Engineer: The target is a tautomerase from Gammaproteobacteria: MPTLNVSCAPLQPLQRKRLALAFTRQLKALGAETAHCMVFFNPLPQDCVFSAGMPMPIADRDGTPAQFHVRITLSAARDRLAHQALAEGLHACLRRHYPNAFLYLQFEPILPEHVFFSAGAPLINAAHPQGNTDS

The starting binder is a nanobody: QVQLVESGGGMVQPGGSLRLSCAASGFDFEVRVMSWVRRAPGKGPEWVSVITPSGSLTSYADSVEGRFTISRDNAKNTLYLQMNSLKPEDTALYYCARYGVLSPRRFDYWGQGTQVTVSS

Here is the predicted structure of the unmutated complex.
Amino acid sequence: MPTLNVSCAPLQPLQRKRLALAFTRQLKALGAETAHCMVFFNPLPQDCVFSAGMPMPIADRDGTPAQFHVRITLSAARDRLAHQALAEGLHACLRRHYPNAFLYLQFEPILPEHVFFSAGAPLINAAHPQGNTDS
Amino acid sequence: QVQLVESGGGMVQPGGSLRLSCAASGFDFEVRVMSWVRRAPGKGPEWVSVITPSGSLTSYADSVEGRFTISRDNAKNTLYLQMNSLKPEDTALYYCARYGVLSPRRFDYWGQGTQVTVSS
């Protein structure tokens, strides 16, 4: 169940919707159950990213994001093929709209037993994947 | 409508070569992980090879590694399998398939297959 955390210069609501849909379509094309995929946008202010001690621009002159930092929470059981295919797909999605932006993308492996959720019902641990048998 | 159409099969002597093609339509081929799968007479399906959307990572079953090469041309929506040093045990119906790397079901669509027969 991938969770995407996207940090970049502030985007307009339609820009966020467009990217979230593109990312979700990519996840579906790779076989993910998209009803369980989440995309978070974390707007960055100016002077919040430094490299070699120097501030890095988060946007160009017209406010277009100059850089994207994407953290992807993905099951530790996924293999190198899944990582490569997903990284390529997300890069292609971003390049389509932001061809000049820097991309930093990393995977954060997680075990299902470390994931909990609730939708107004009892708390569920993801290690018990029988959610379709919940009463 | 999703379509995967394999071609390039035929009869060949041991040690020979064939190149399979798979024409894809009805979906965004360039974002999909693609695979070749084969079914020998009287056996179940056997995974042969897989390739990432960009072609940057490929993987092969042990039985074909070093002899088969998977490739793709995203501009032509076509998947390829170059088969060299063919053996009688490579005789099978070869399928082009979409591979779901994030799905518990590994494949969500298969072509009709193209027959490869390796015999003296």

How does it sit?

Analyst: All structures and binding changes here are computed, with no measurement to confirm them. Numbering is sequential along each chain, not by an antibody scheme.

In CDR3, V101 and L102 form backbone hydrogen bonds with target L30, and Y99 rests against target L81. In CDR2, T52, S54 and S56 hydrogen-bond to target E88, while V50, P53 and L57 lie along the same helix. CDR1's V31 and R32 reach target Q26 and A29.

Engineer: Does L102F enhance binding?

Analyst: No, it reduces predicted binding. The leucine nestles among target L30, G31, A32 and R78. Phenylalanine may be too bulky there, but the variant has no reliable pose to confirm that.

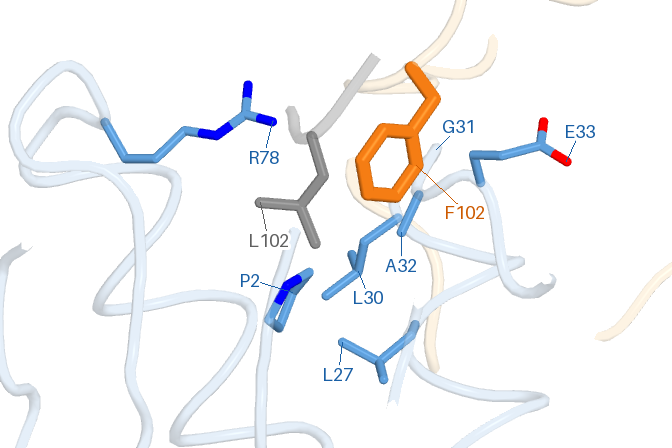
L102F overlaid on the parent's pose near target L30, A32 and R78, with the old side chain gray, the new orange and target residues blue. The close-ups each come from a single predicted structure, whose polar contacts are dashed; the text follows the consensus of the predictions, so the two can differ.

Engineer: Would S103Y mature affinity?

Analyst: No, predicted affinity erodes sharply. Serine sits against G31 in a target loop, perhaps leaving little room for a ring. With tyrosine, the binder's placement is uncertain.

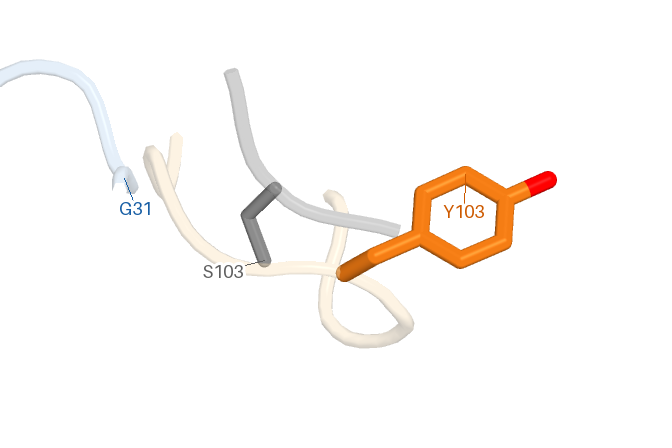
S103Y overlaid on the parent's pose beside target G31.

Engineer: Would the G100L variant lose grip?

Analyst: No, its modelled grip tightens greatly. Glycine only grazes target L30 and G31, whereas leucine packs against both, probably burying more nonpolar surface and steadying CDR3. Binder T52 and S54 also settle against target E88. This becomes the parent sequence.

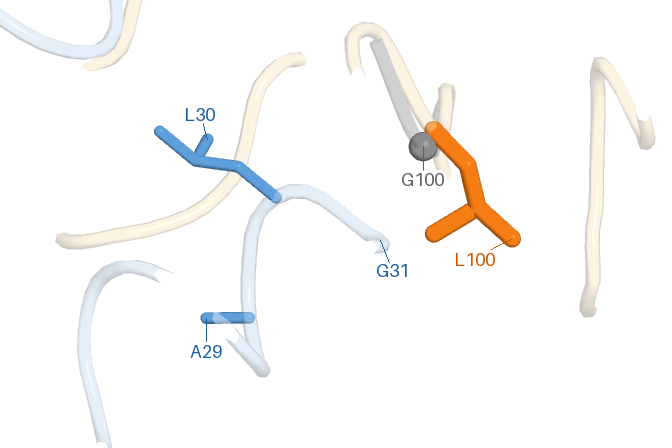
G100L beside target A29, L30 and G31.

Engineer: Does L102I improve binding?

Analyst: No, predicted binding falls steeply. Isoleucine keeps the same packing partners but loses the backbone hydrogen bond to target R78. Branching closer to the main chain may disturb that geometry.

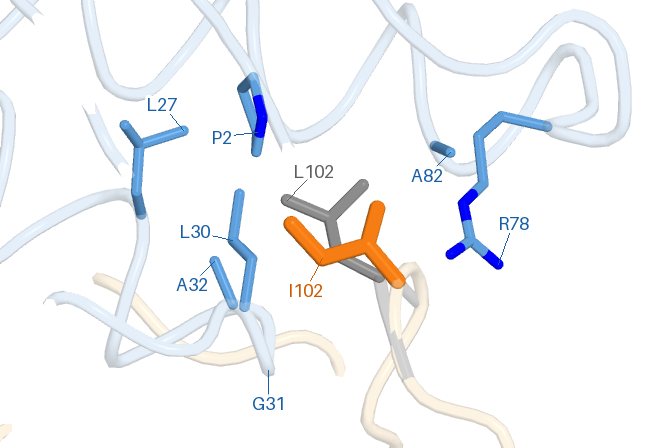
L102I among target L30, G31, A32 and R78.

Engineer: Is V31S an affinity-maturing mutation?

Analyst: No, computed affinity stays about flat, and valine remains. Either residue bonds to target Q26 through its backbone, which may explain why this CDR1 side chain matters little.

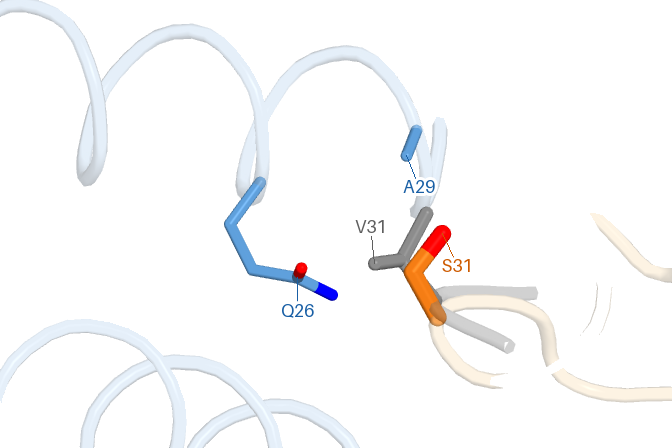
V31S near target Q26 and A29.

Engineer: Would T52M with L57Y loosen the grip?

Analyst: Yes, the predicted grip loosens greatly. Methionine still touches target Q84, A85 and E88 but lacks threonine's hydroxyl bond to E88. Tyrosine trades packing against target R80 for a hydrogen bond. Binder V101 gains contact with target A85, but binder P53 loses it, and S54 loses its packing and backbone bond with target E88. The larger residues may displace CDR2, though neither can be blamed alone.

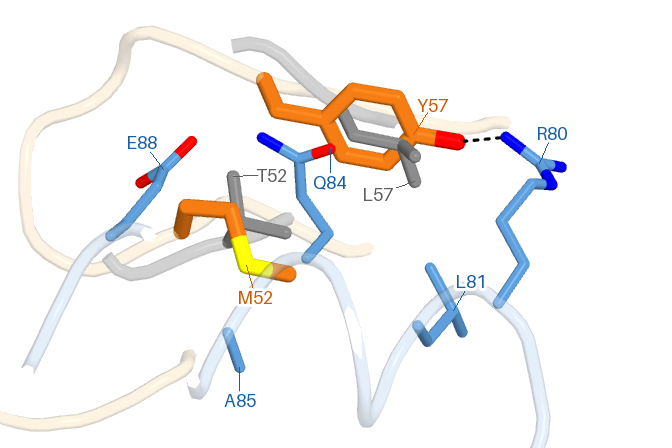
T52M and L57Y along target R80, L81, Q84, A85 and E88.

Engineer: Does V101W enhance binding?

Analyst: No, binding is predicted to be much weaker. Valine fits between target L30, L81 and A82. Tryptophan plausibly overfills that space, although it yields no dependable pose.

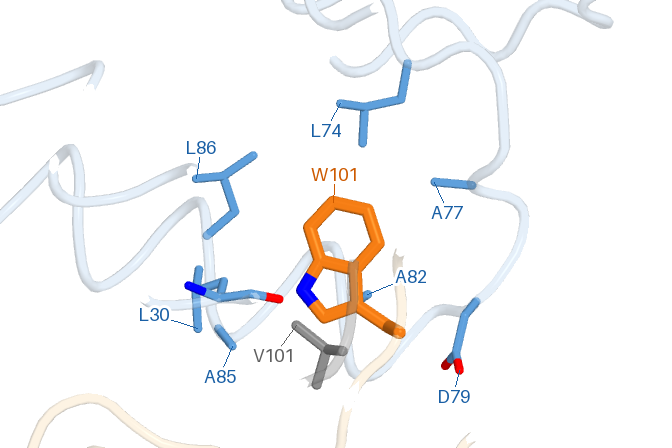
V101W with target L30, A82, A85 and L86.

Engineer: Would L57I count as affinity maturation?

Analyst: No, expected affinity drops. Isoleucine keeps target R80 and Q84 but lets go of L81. Binder T52 also loses its hold on target A85 and E88, including the hydrogen bond, so the altered branching seems to affect more of CDR2.

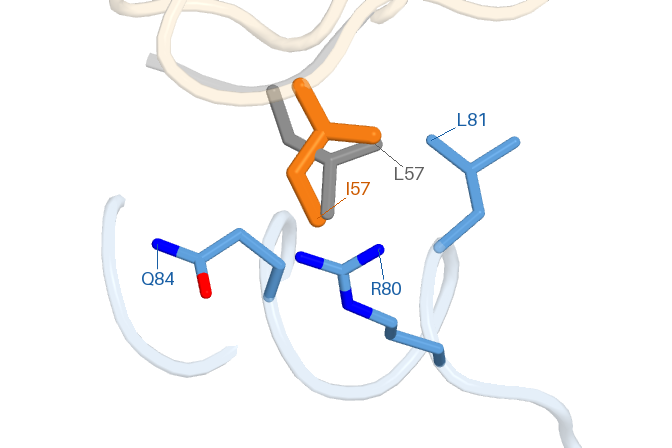
L57I beside target R80, L81 and Q84.

Engineer: Would the L102Q variant lose its hold?

Analyst: Yes, its modelled hold is far looser. Glutamine keeps the backbone bond to target L30 but loses packing there and all contact with target R78, suggesting that a polar amide replaces leucine poorly. Binder T52 loses packing too. Gains elsewhere, including a salt bridge from binder D28 to target R96, do not compensate.

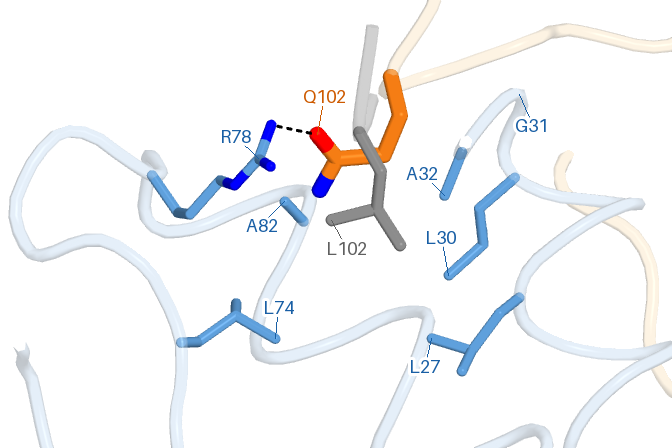
L102Q among target L30, G31, A32 and R78.

Engineer: Do S54T and S56G together enhance binding?

Analyst: Yes, predicted binding improves, and both join the parent sequence. Threonine preserves serine's hydrogen bonds and packing with target E88. Glycine gives up side-chain bonds to target Q84 and E88 and binds E88 through its backbone, while binder T52 loses packing there. Glycine may ease the CDR2 turn, but the contacts do not clearly explain the gain, and neither mutation is isolated.

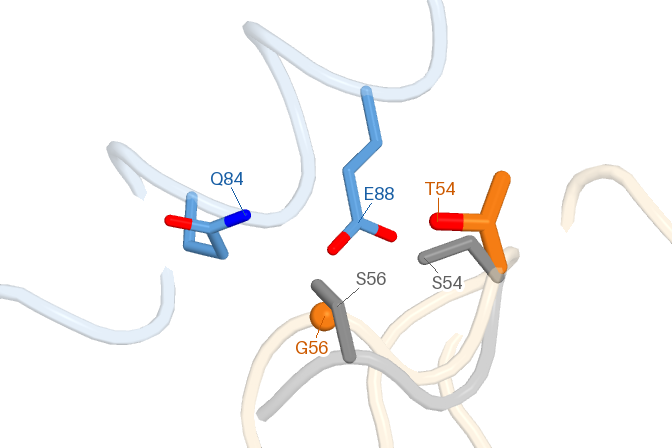
S54T and S56G near target Q84 and E88.

Engineer: Would V50N mature affinity?

Analyst: No, predicted affinity is essentially level, so valine stays. Asparagine also rests against target L81, and binder V33 joins it there. The position seems to tolerate some polarity.

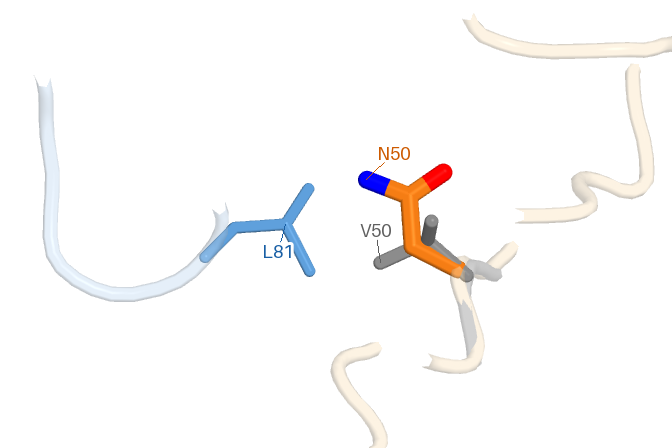
V50N beside target L81.

Engineer: Would L102H cost the binder its grip?

Analyst: Its computed grip does loosen greatly. Histidine reaches target L74, A82 and L86 and hydrogen-bonds to R78 and A82. However, leucine's packing against target G31 and R78 disappears, as does its backbone bond to R78. The new contacts may not repay the cost of burying a polar ring.

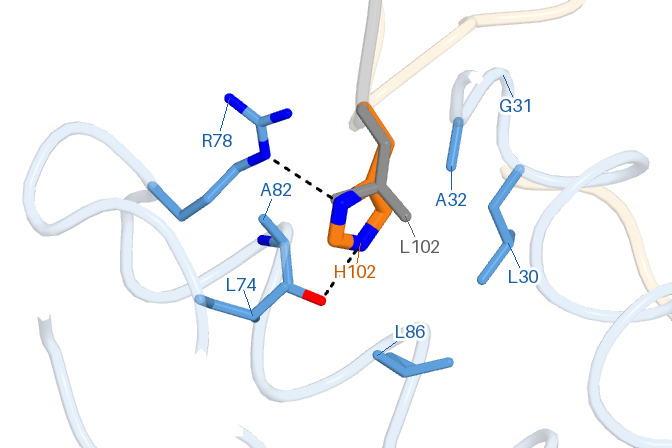
L102H among target L30, L74, R78, A82 and L86.

Engineer: Does T52Y with P53F strengthen binding?

Analyst: No, predicted binding drops heavily, and the variant cannot be placed with confidence. In the parent sequence, threonine bonds to target E88 and both residues touch target A85. Adjacent aromatic rings may crowd the helix, but their separate effects are unknown.

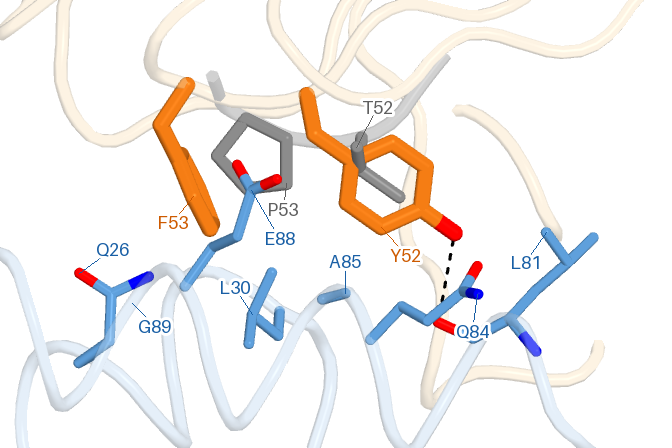
T52Y and P53F near target Q84, A85 and E88.

Engineer: Would L102H paired with S103N raise affinity?

Analyst: No, expected affinity erodes severely. Here histidine keeps leucine's packing partners and bonds to target R78, yet the backbone bond to R78 is again missing. Asparagine only brushes target G31, where serine packs. A new salt bridge from binder E30 to target R96 brings no rescue. Since L102H alone fares so poorly, the role of S103N is unclear.

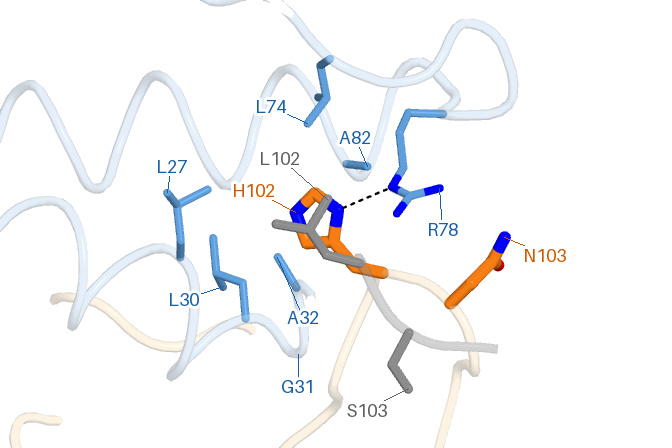
L102H and S103N near target L30, G31, A32 and R78.

Engineer: Would the L100G variant lose grip?

Analyst: Yes, its predicted grip slackens greatly. Restoring glycine removes the side chain lying against target G31, and no trustworthy pose emerges. That fits the idea that leucine supplies both packing and stability to CDR3.

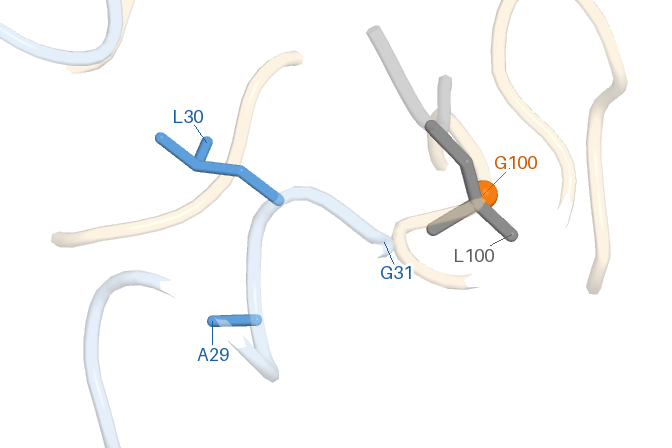
L100G overlaid on the parent's pose beside target A29, L30 and G31.

Engineer: Does P53L enhance binding?

Analyst: Yes, it enhances predicted binding and is carried forward. Leucine keeps proline's contact with target A85 and adds packing and a backbone hydrogen bond to target E88. Proline has no backbone NH, so replacing it probably supplies a donor for that carboxylate. Binder L102 also gains contact with target L86.

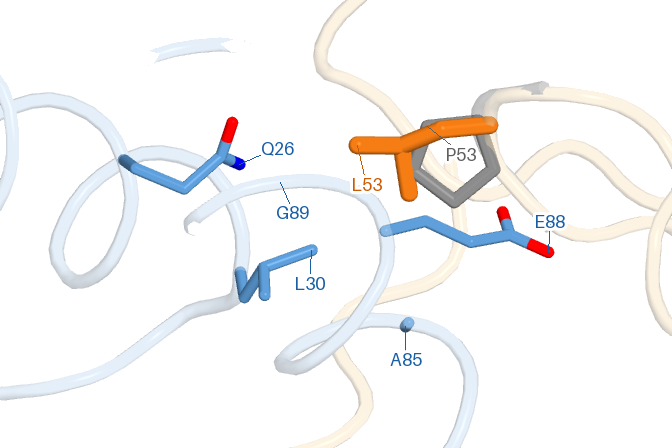
P53L near target A85, E88 and G89.

Engineer: Which design comes out best overall?

Analyst: The one carrying P53L, S54T, S56G and G100L. It is predicted to bind far better than the starting design, with a confidently modelled interface: QVQLVESGGGMVQPGGSLRLSCAASGFDFEVRVMSWVRRAPGKGPEWVSVITLTGGLTSYADSVEGRFTISRDNAKNTLYLQMNSLKPEDTALYYCARYLVLSPRRFDYWGQGTQVTVSS

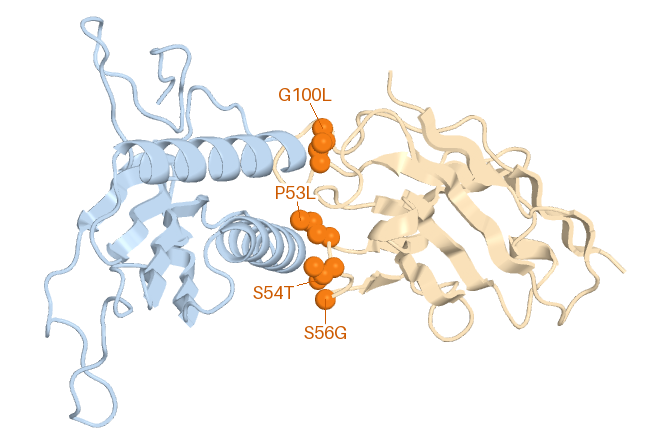
The final complex, with the target pale blue, the binder pale orange and side chains that differ from the start as orange spheres.

Engineer: What does this target want from a binder?

Analyst: The predictions favor aliphatic side chains in CDR3: leucine at 100 against target L30 and G31, compact valine at 101 between target L30, L81 and A82, and leucine at 102. Every replacement tried at 102 lowers predicted binding, and all those with a usable pose lose the backbone bond to target R78. A small serine suits 103.

In CDR2, they favor hydrogen-bond donors around target E88: threonine hydroxyls at 52 and 54, and the backbones of L53, T54 and G56, though T54 and G56 are supported only as a pair. Leucine at 57 covers target R80, L81 and Q84. Binder positions 31 and 50 tolerate the polar mutations tried.

They argue against aromatic rings at 101 through 103, glycine at 100, and the bulky pairs tried at 52 with 53 or 57. Extra contacts alone are a poor guide when they come at the expense of close fit and backbone hydrogen bonds.